The target is the tRNA-binding domain of the phenylalanine--tRNA ligase beta subunit from Bdellovibrio bacteriovorus.

Target sequence: AKDFNHVVIGHILEKDKHPNADKLSLCRVSTGEGVVHQIVCGAQNHKAGDRVIVALPGAVLPGNFAIKKSAVRGVDSAGMLCSLKELGLATESEGIAILPADAPVGKAYA

Starting nanobody, numbered sequentially along the chain: QVQLVESGGGLVQVGGSLRLSCVVSGSVRHVILEGWYRQAPGKRREMVADITDHGATDYAGSVKGRFTISRDNAKKTSYLQMNNVKPEDTGVYYCRLDSFEEYWGQGTQVTVSS

Predicted starting complex, target first:
Amino acid sequence: AKDFNHVVIGHILEKDKHPNADKLSLCRVSTGEGVVHQIVCGAQNHKAGDRVIVALPGAVLPGNFAIKKSAVRGVDSAGMLCSLKELGLATESEGIAILPADAPVGKAYA
Amino acid sequence: QVQLVESGGGLVQVGGSLRLSCVVSGSVRHVILEGWYRQAPGKRREMVADITDHGATDYAGSVKGRFTISRDNAKKTSYLQMNNVKPEDTGVYYCRLDSFEEYWGQGTQVTVSS
Repeated sequence: AKDFNHVVIGHILEKDKHPNADKLSLCRVSTGEGVVHQIVCGAQNHKAGDRVIVALPGAVLPGNFAIKKSAVRGVDSAGMLCSLKELGLATESEGIAILPADAPVGKAYA
Repeated sequence: QVQLVESGGGLVQVGGSLRLSCVVSGSVRHVILEGWYRQAPGKRREMVADITDHGATDYAGSVKGRFTISRDNAKKTSYLQMNNVKPEDTGVYYCRLDSFEEYWGQGTQVTVSS
């Protein structure tokens, strides 16, 4: 499988409601080695504890889709929690990809 | 060169319906949230409805059950269906799109006649 730069397996440590948009979540996501990222997400299918696919700033996804830091409704977001559709691995998807509980946090997603 | 263009505003009778459209032109990446806001004379601009990139919707309490936000990704268009309109729904309606940057439309006037 082809390895995307800056696309890694993450572990959602905390999921809170976004203070300025009730259907957005504010996730604190570990990518290992004590590194935690704040990521705003619009999906509804994830929870604290989940293993997820994280596209960090610098990632370039299919369609020349470059990921960068942003502020969403005034809250900083340092990446994206990916669906399989966004990774080009499916033509349709519902929500973001949820990986098995033993997925190795911090490893490049292949 | 991203532009948001609203249409569908106008005069509507109390209890009537109106559908607003917002077409996005240009290339926009990572749209996480789209929404509709409104501003009545002498009031601050307020959120009316939001829809996330995964389809979750939210509404201001004053419009819940009467207004519906939806999106057609193929047409790069969002819609605000306004049913059972009331005089307090009068105002300028703006579409908003949140991506890596924030974008706003020019606004469309909705006037509810009593």

All structures and binding effects described here are computed, not measured.

The first mutant, I32N/L33F/A56K/S99Y, ranks far worse than the starting design. Originally, I32 and L33 in CDR1 lie against the target's V40, C41, V72, L24 and R73, while A56 in CDR2 meets its K23 and Q44, and S99 in CDR3 is peripheral. The mutant cannot be placed reliably. Polar asparagine in a greasy patch, added bulk, or lysine beside lysine could each contribute.

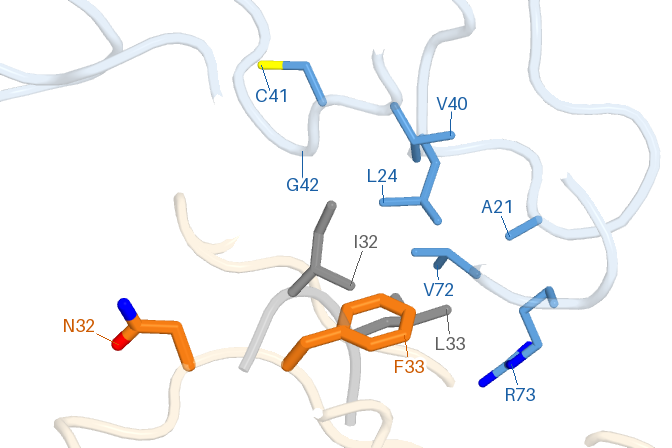
I32N/L33F overlaid on the earlier pose near target L24, V40, V72 and R73, with old side chains gray, new ones orange and target residues blue. The close-ups each come from a single predicted structure, whose polar contacts are dashed; the text follows the consensus of the predictions, so the two can differ.

H54->Y, in CDR2, is predicted to be helpful. Histidine rests on the target's loop residues G42, A43 and G95; tyrosine keeps these and reaches E94. Such small residues leave backbone exposed, which a broader flat ring plausibly covers better. The binder's D53 also no longer sits close to the like-charged target E86. This becomes the best design so far.

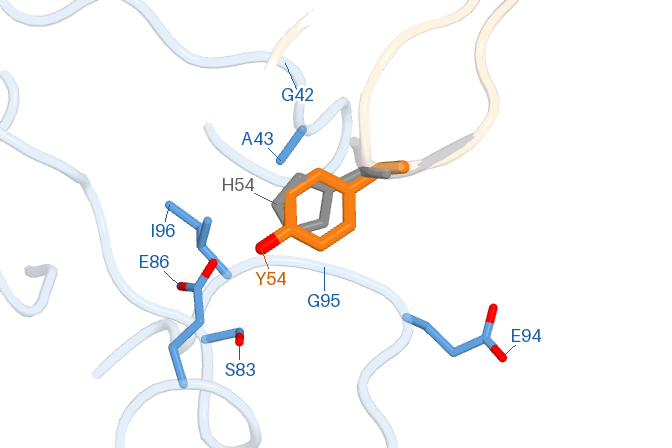
H54->Y with target G42, A43, E94 and G95.

With Y54->L/F100->W, predicted affinity is far lower. Y54 loses its ring, while F100 in CDR3, which lies across the target's F65, I67, K68 and S70, gains a larger one. No dependable pose emerges, so the two effects cannot be separated here.

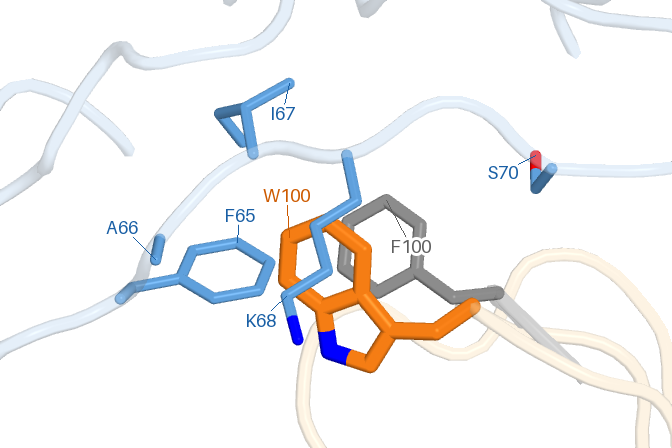
F100->W with target F65, I67, K68 and S70.

The CDR2 mutant Y54->T/T57->S also ranks much worse. Threonine only grazes the target loops that tyrosine covered, and the binder's T52 loses target L24. Position 57 brushes target K23 either way, making the missing ring the likelier cause. A new hydrogen bond from the binder's R29 to the backbone of target P62 does not compensate.

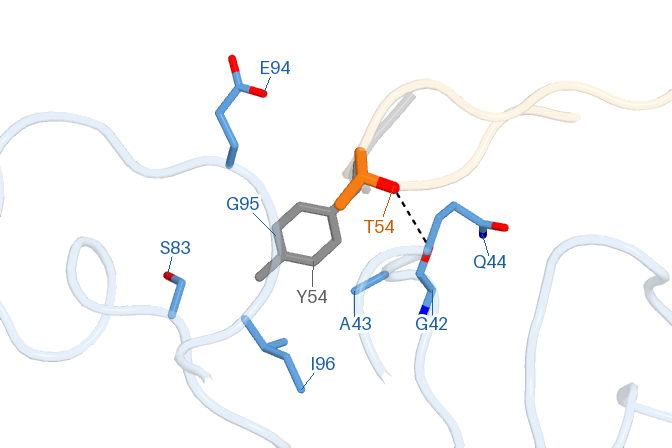
Y54->T with target G42, A43, E94 and G95.

The modelled interaction gets stronger with L33->I/F100->Y. Isoleucine keeps leucine's contacts with target L24 and R73, though it branches closer to the backbone. Tyrosine keeps phenylalanine's contacts and adds a hydrogen bond to the backbone of target A66. This pair alone cannot show which change matters, and both are carried forward.

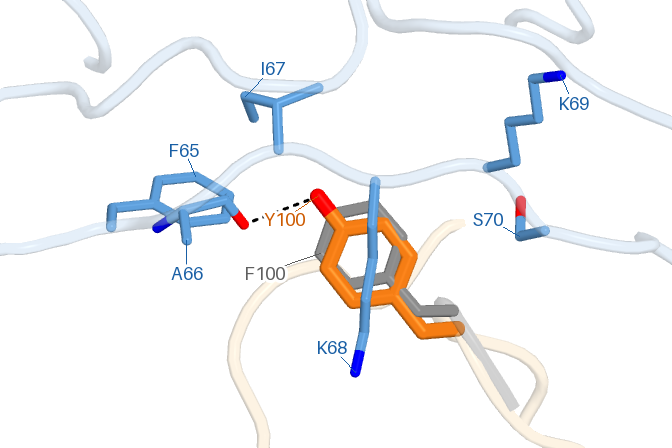
F100->Y with target F65, A66, I67 and K68.

G35->E, in CDR1, is predicted to be very harmful. Glycine sits just within reach of the target's R73, and glutamate there leaves no trustworthy pose. An acid might seem to suit arginine, but the binder's D50 and D98 already pair with it, and there may be no room for a side chain.

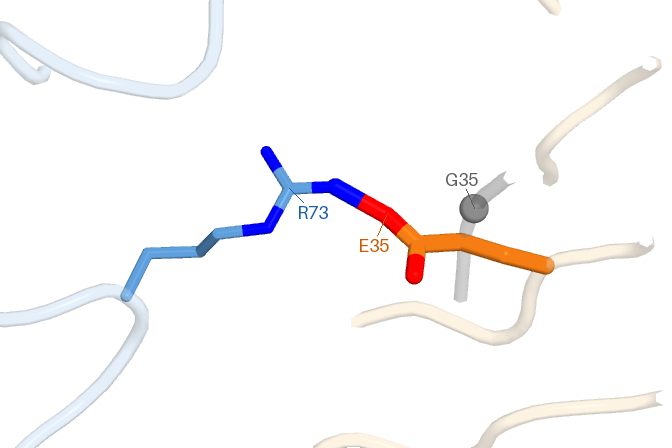
G35->E with target R73.

Reversing an earlier mutation, Y100->F leaves predicted affinity about the same. The hydrogen bond to target A66 disappears, while the ring stays against F65, I67, K68 and S70. The hydroxyl therefore seems dispensable, which points to I33 as the source of the earlier gain. The best design so far retains Y100.

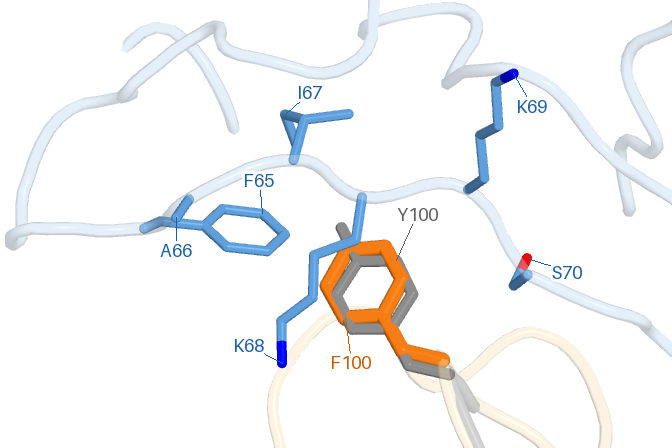
Y100->F with target F65, A66, I67 and K68.

R29->I/G35->L/A56->E/D58->Y ranks far worse. Beforehand, R29 in CDR1 touches target F65 and hydrogen-bonds to the backbone of G63 and N64, while A56 and D58 in CDR2 lean on target K23. The mutant's placement is too uncertain to interpret. Filling position 35 is again a suspect, but so are the other changes.

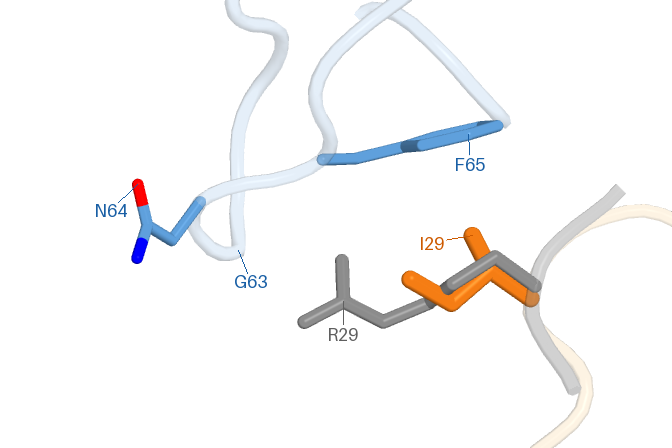
R29->I overlaid on the earlier pose, with target G63, N64 and F65.

E34->V, in CDR1, is predicted to be harmless. Both side chains only skim the target's R73, so the charge here appears to contribute little. The binder's framework residue Y37 loses its packing against R73 at no evident cost. The mutation is not kept.

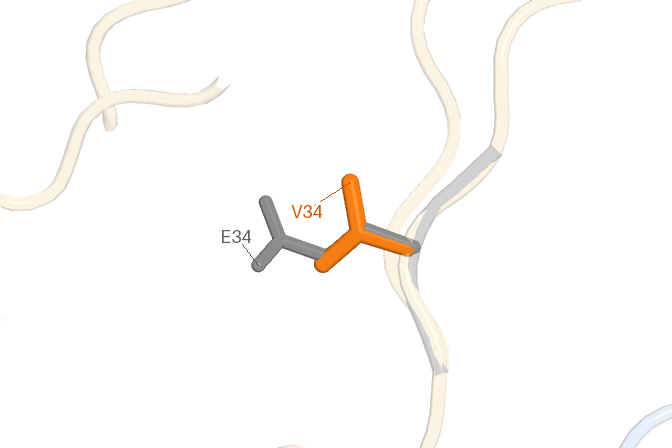
E34->V, with no target residue near enough to draw.

The ranking hardly moves with H30->N, also in CDR1. Histidine touches the target's F65 and M80, whereas the smaller asparagine reaches only F65. Meanwhile, the backbone of the binder's T57 gains a hydrogen bond to target K23. Either these changes offset each other or both are minor, and H30 stays.

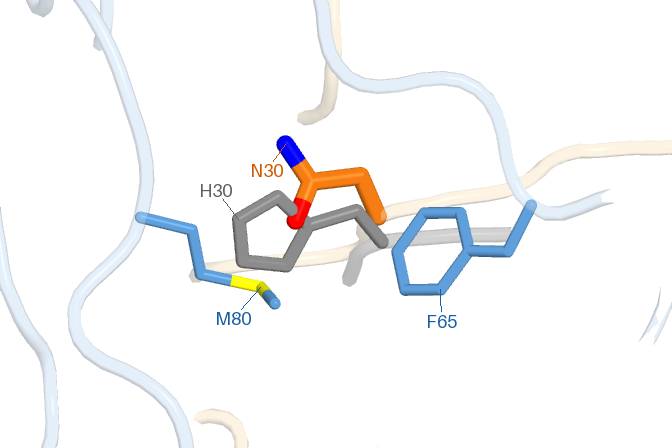
H30->N with target F65 and M80.

For G35->Q/T52->S/R96->S/Y100->T, the modelled interaction gets much weaker. Q35 does hydrogen-bond to target R73, but the other substitutions all shrink side chains. In CDR2, S52 loses threonine's packing and its hydrogen bond to the backbone of target G42. In CDR3, S96 no longer touches R73, and T100 gives up target I67, S70 and A66. Lost packing plausibly outweighs both the new contacts and the relief of repulsion between the binder's R96 and target R73.

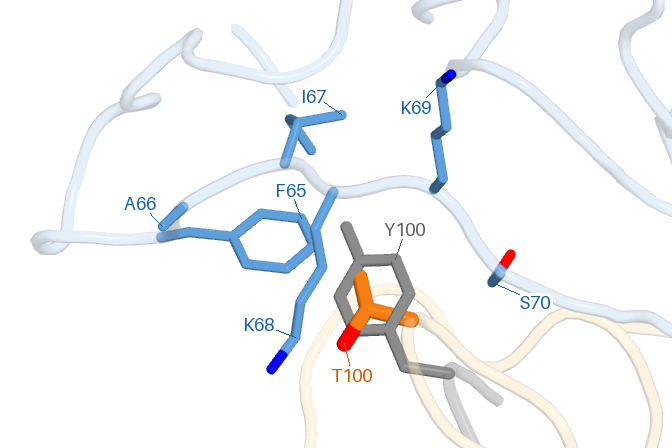
Y100->T with target F65, I67, K68 and S70.

D98->P, in CDR3, sends predicted affinity sharply lower. Aspartate lies against the target's R73 and forms a salt bridge with it. Proline removes that charge and restricts the loop's backbone. Either could explain the result, and the mutant has no reliable pose to distinguish them.

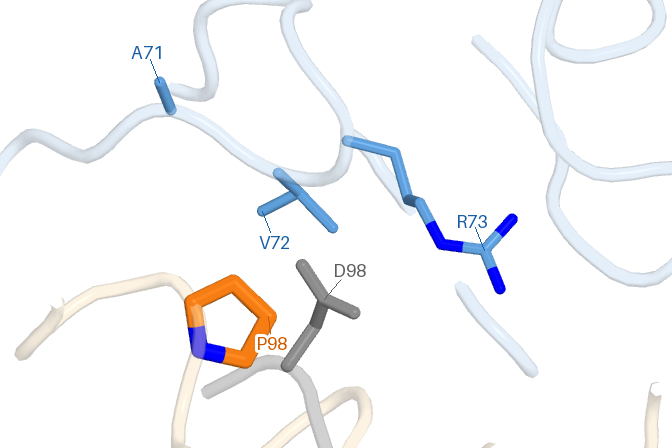
D98->P with target A71, V72 and R73.

I32->V/D53->N/G55->D/Y100->F ranks better. V32 retains the hydrophobic contact with target V72, and F100 again sheds the bond to A66. In CDR2, N53 only brushes target G42, and position 55 makes no lasting contact before or after. Since Y100->F was neutral alone, the gain probably lies among the other mutations, though the contacts do not explain it. All four enter the best design so far.

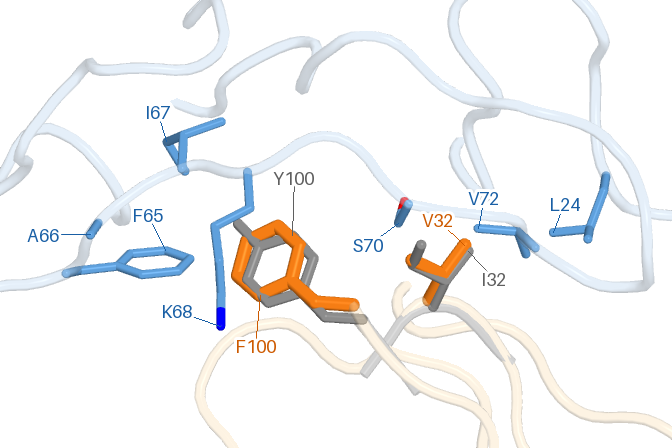
Y100->F and I32->V with target F65, I67, K68 and V72.

T52->S/T57->I is predicted to be harmful. Serine keeps the hydrogen bond to the backbone of target G42 but, lacking threonine's methyl group, no longer presses against K23 and G42. I57 loses the backbone hydrogen bond that T57 made to target K23. Both changes loosen CDR2's hold on the same patch, so either may be responsible.

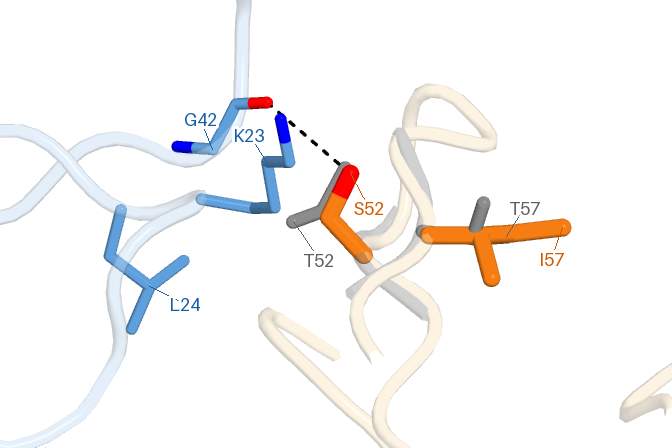
T52->S/T57->I with target K23, L24 and G42.

Predicted affinity is much lower for I33->L/A56->G. Leucine still meets target L24 and R73, but G56 loses Q44 and scarcely reaches K23. Nearby, the binder's T52 lets go of target G42, and D58 of K23. Glycine may make CDR2 too flexible, although giving up the apparently favorable I33 could also matter.

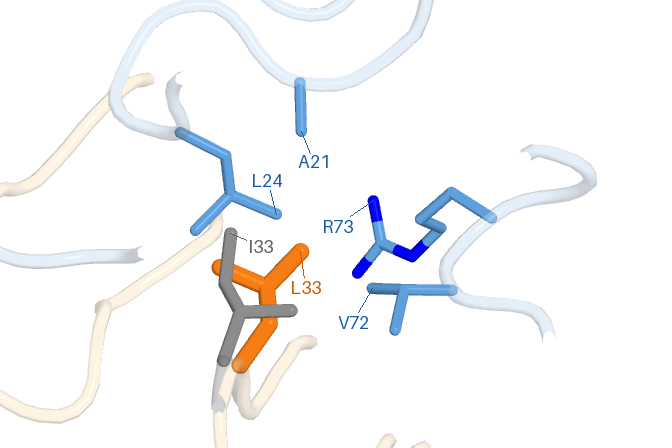
I33->L with target L24, V72 and R73.

R29->I/N53->D/Y54->G/F100->A ranks far worse. I29 trades a hydrogen bond to target G63 for contact with A66 and K68. D53 bonds to the backbone of target G42 but brings negative charge near E86. Probably more important, G54 and A100 largely vacate the surfaces their aromatic predecessors covered.

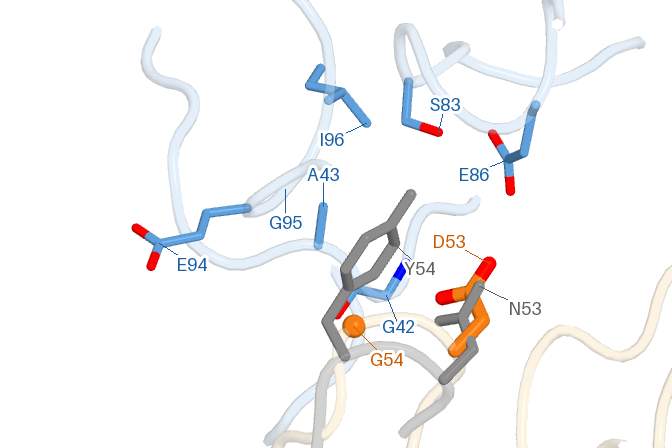
Y54->G and N53->D with target G42, A43, E86 and G95.

The charge reversal R29->E is predicted to be harmless. Glutamate loses the hydrogen bond to the backbone of target G63 but still lies against F65, suggesting that neither the bond nor the positive charge matters much. With nothing gained, R29 stays.

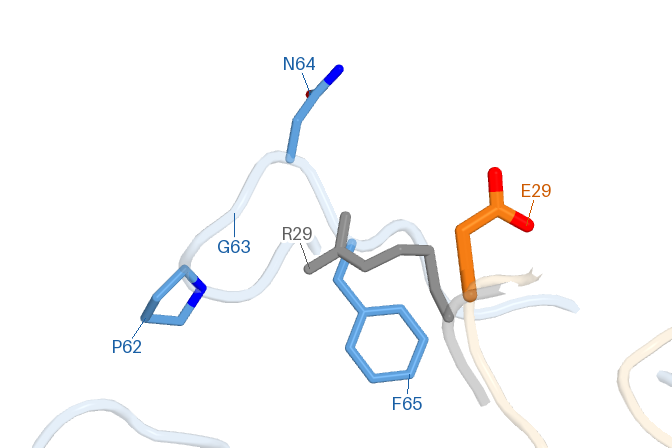
R29->E with target G63 and F65.

Y54->L on its own makes the modelled interaction much weaker. Leucine holds on to target A43 and G95 but loses G42 and E94. Hydrophobicity alone seems insufficient, since a branched side chain cannot lie along these loops as a flat ring does. This could also account for the result of Y54->L/F100->W, leaving tryptophan's own effect unknown.

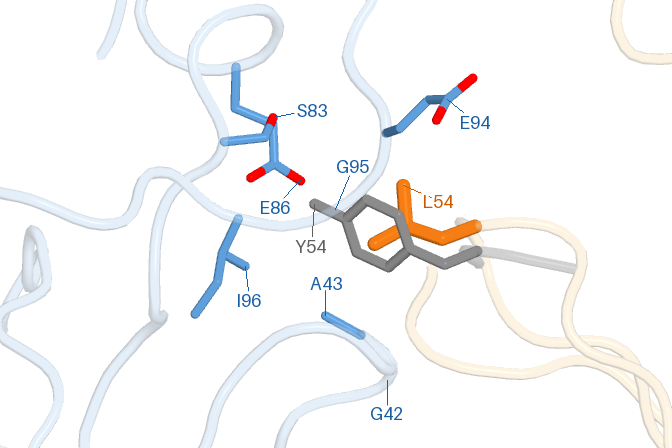
Y54->L with target G42, A43, E94 and G95.

Y54->K likewise ranks far worse. Lysine touches target G42, A43 and G95 and forms a salt bridge with E86, but loses E94. An exposed salt bridge often yields little, because both charges must shed water, and here it apparently cannot replace the ring.

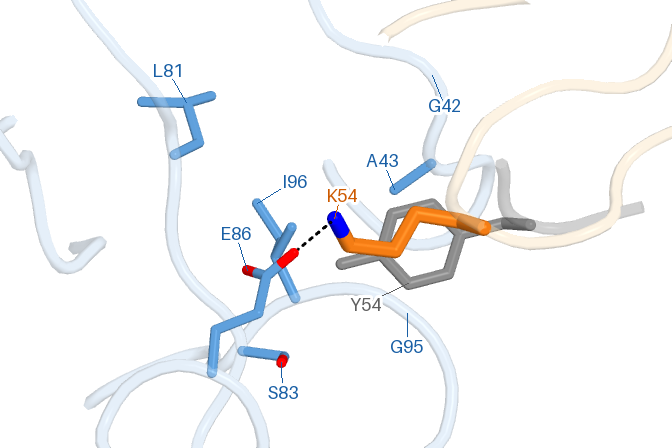
Y54->K with target G42, A43, E86 and G95.

The best design overall carries I32->V/L33->I/D53->N/H54->Y/G55->D, with position 100 back at phenylalanine. It ranks far better than the start, and its interface is predicted with confidence.

Final sequence: QVQLVESGGGLVQVGGSLRLSCVVSGSVRHVVIEGWYRQAPGKRREMVADITNYDATDYAGSVKGRFTISRDNAKKTSYLQMNNVKPEDTGVYYCRLDSFEEYWGQGTQVTVSS

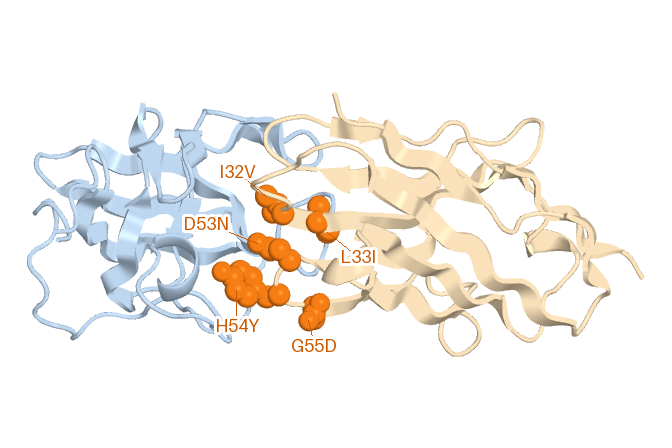
The final complex, with the target pale blue, the binder pale orange and side chains that differ from the start as orange spheres.

The predictions favor a binder with two well-placed aromatic rings. Position 54 gives the clearest evidence: over the target's G42, A43, E94 and G95, tyrosine beats histidine, while every mutant with a non-aromatic residue there ranks far worse. At position 100, phenylalanine and tyrosine serve about equally against target F65, I67, K68 and S70.

Around the target's R73, the models favor keeping the binder's acidic D50 and D98, the hydrogen-bonding Y37 and a glycine at 35. Compact hydrophobic residues suit the neighboring surface, with V32 on target V72 and I33 on L24. In CDR2, T52, A56 and T57 appear worth preserving against target K23, G42 and Q44, although they were changed only in combinations.

The binder's positions 29, 30 and 34 tolerate the single substitutions tried. The changes to avoid, by these predictions, are a side chain at 35, proline at 98, trimming the CDR2 contacts, and trading an aromatic ring for a small residue or a salt bridge.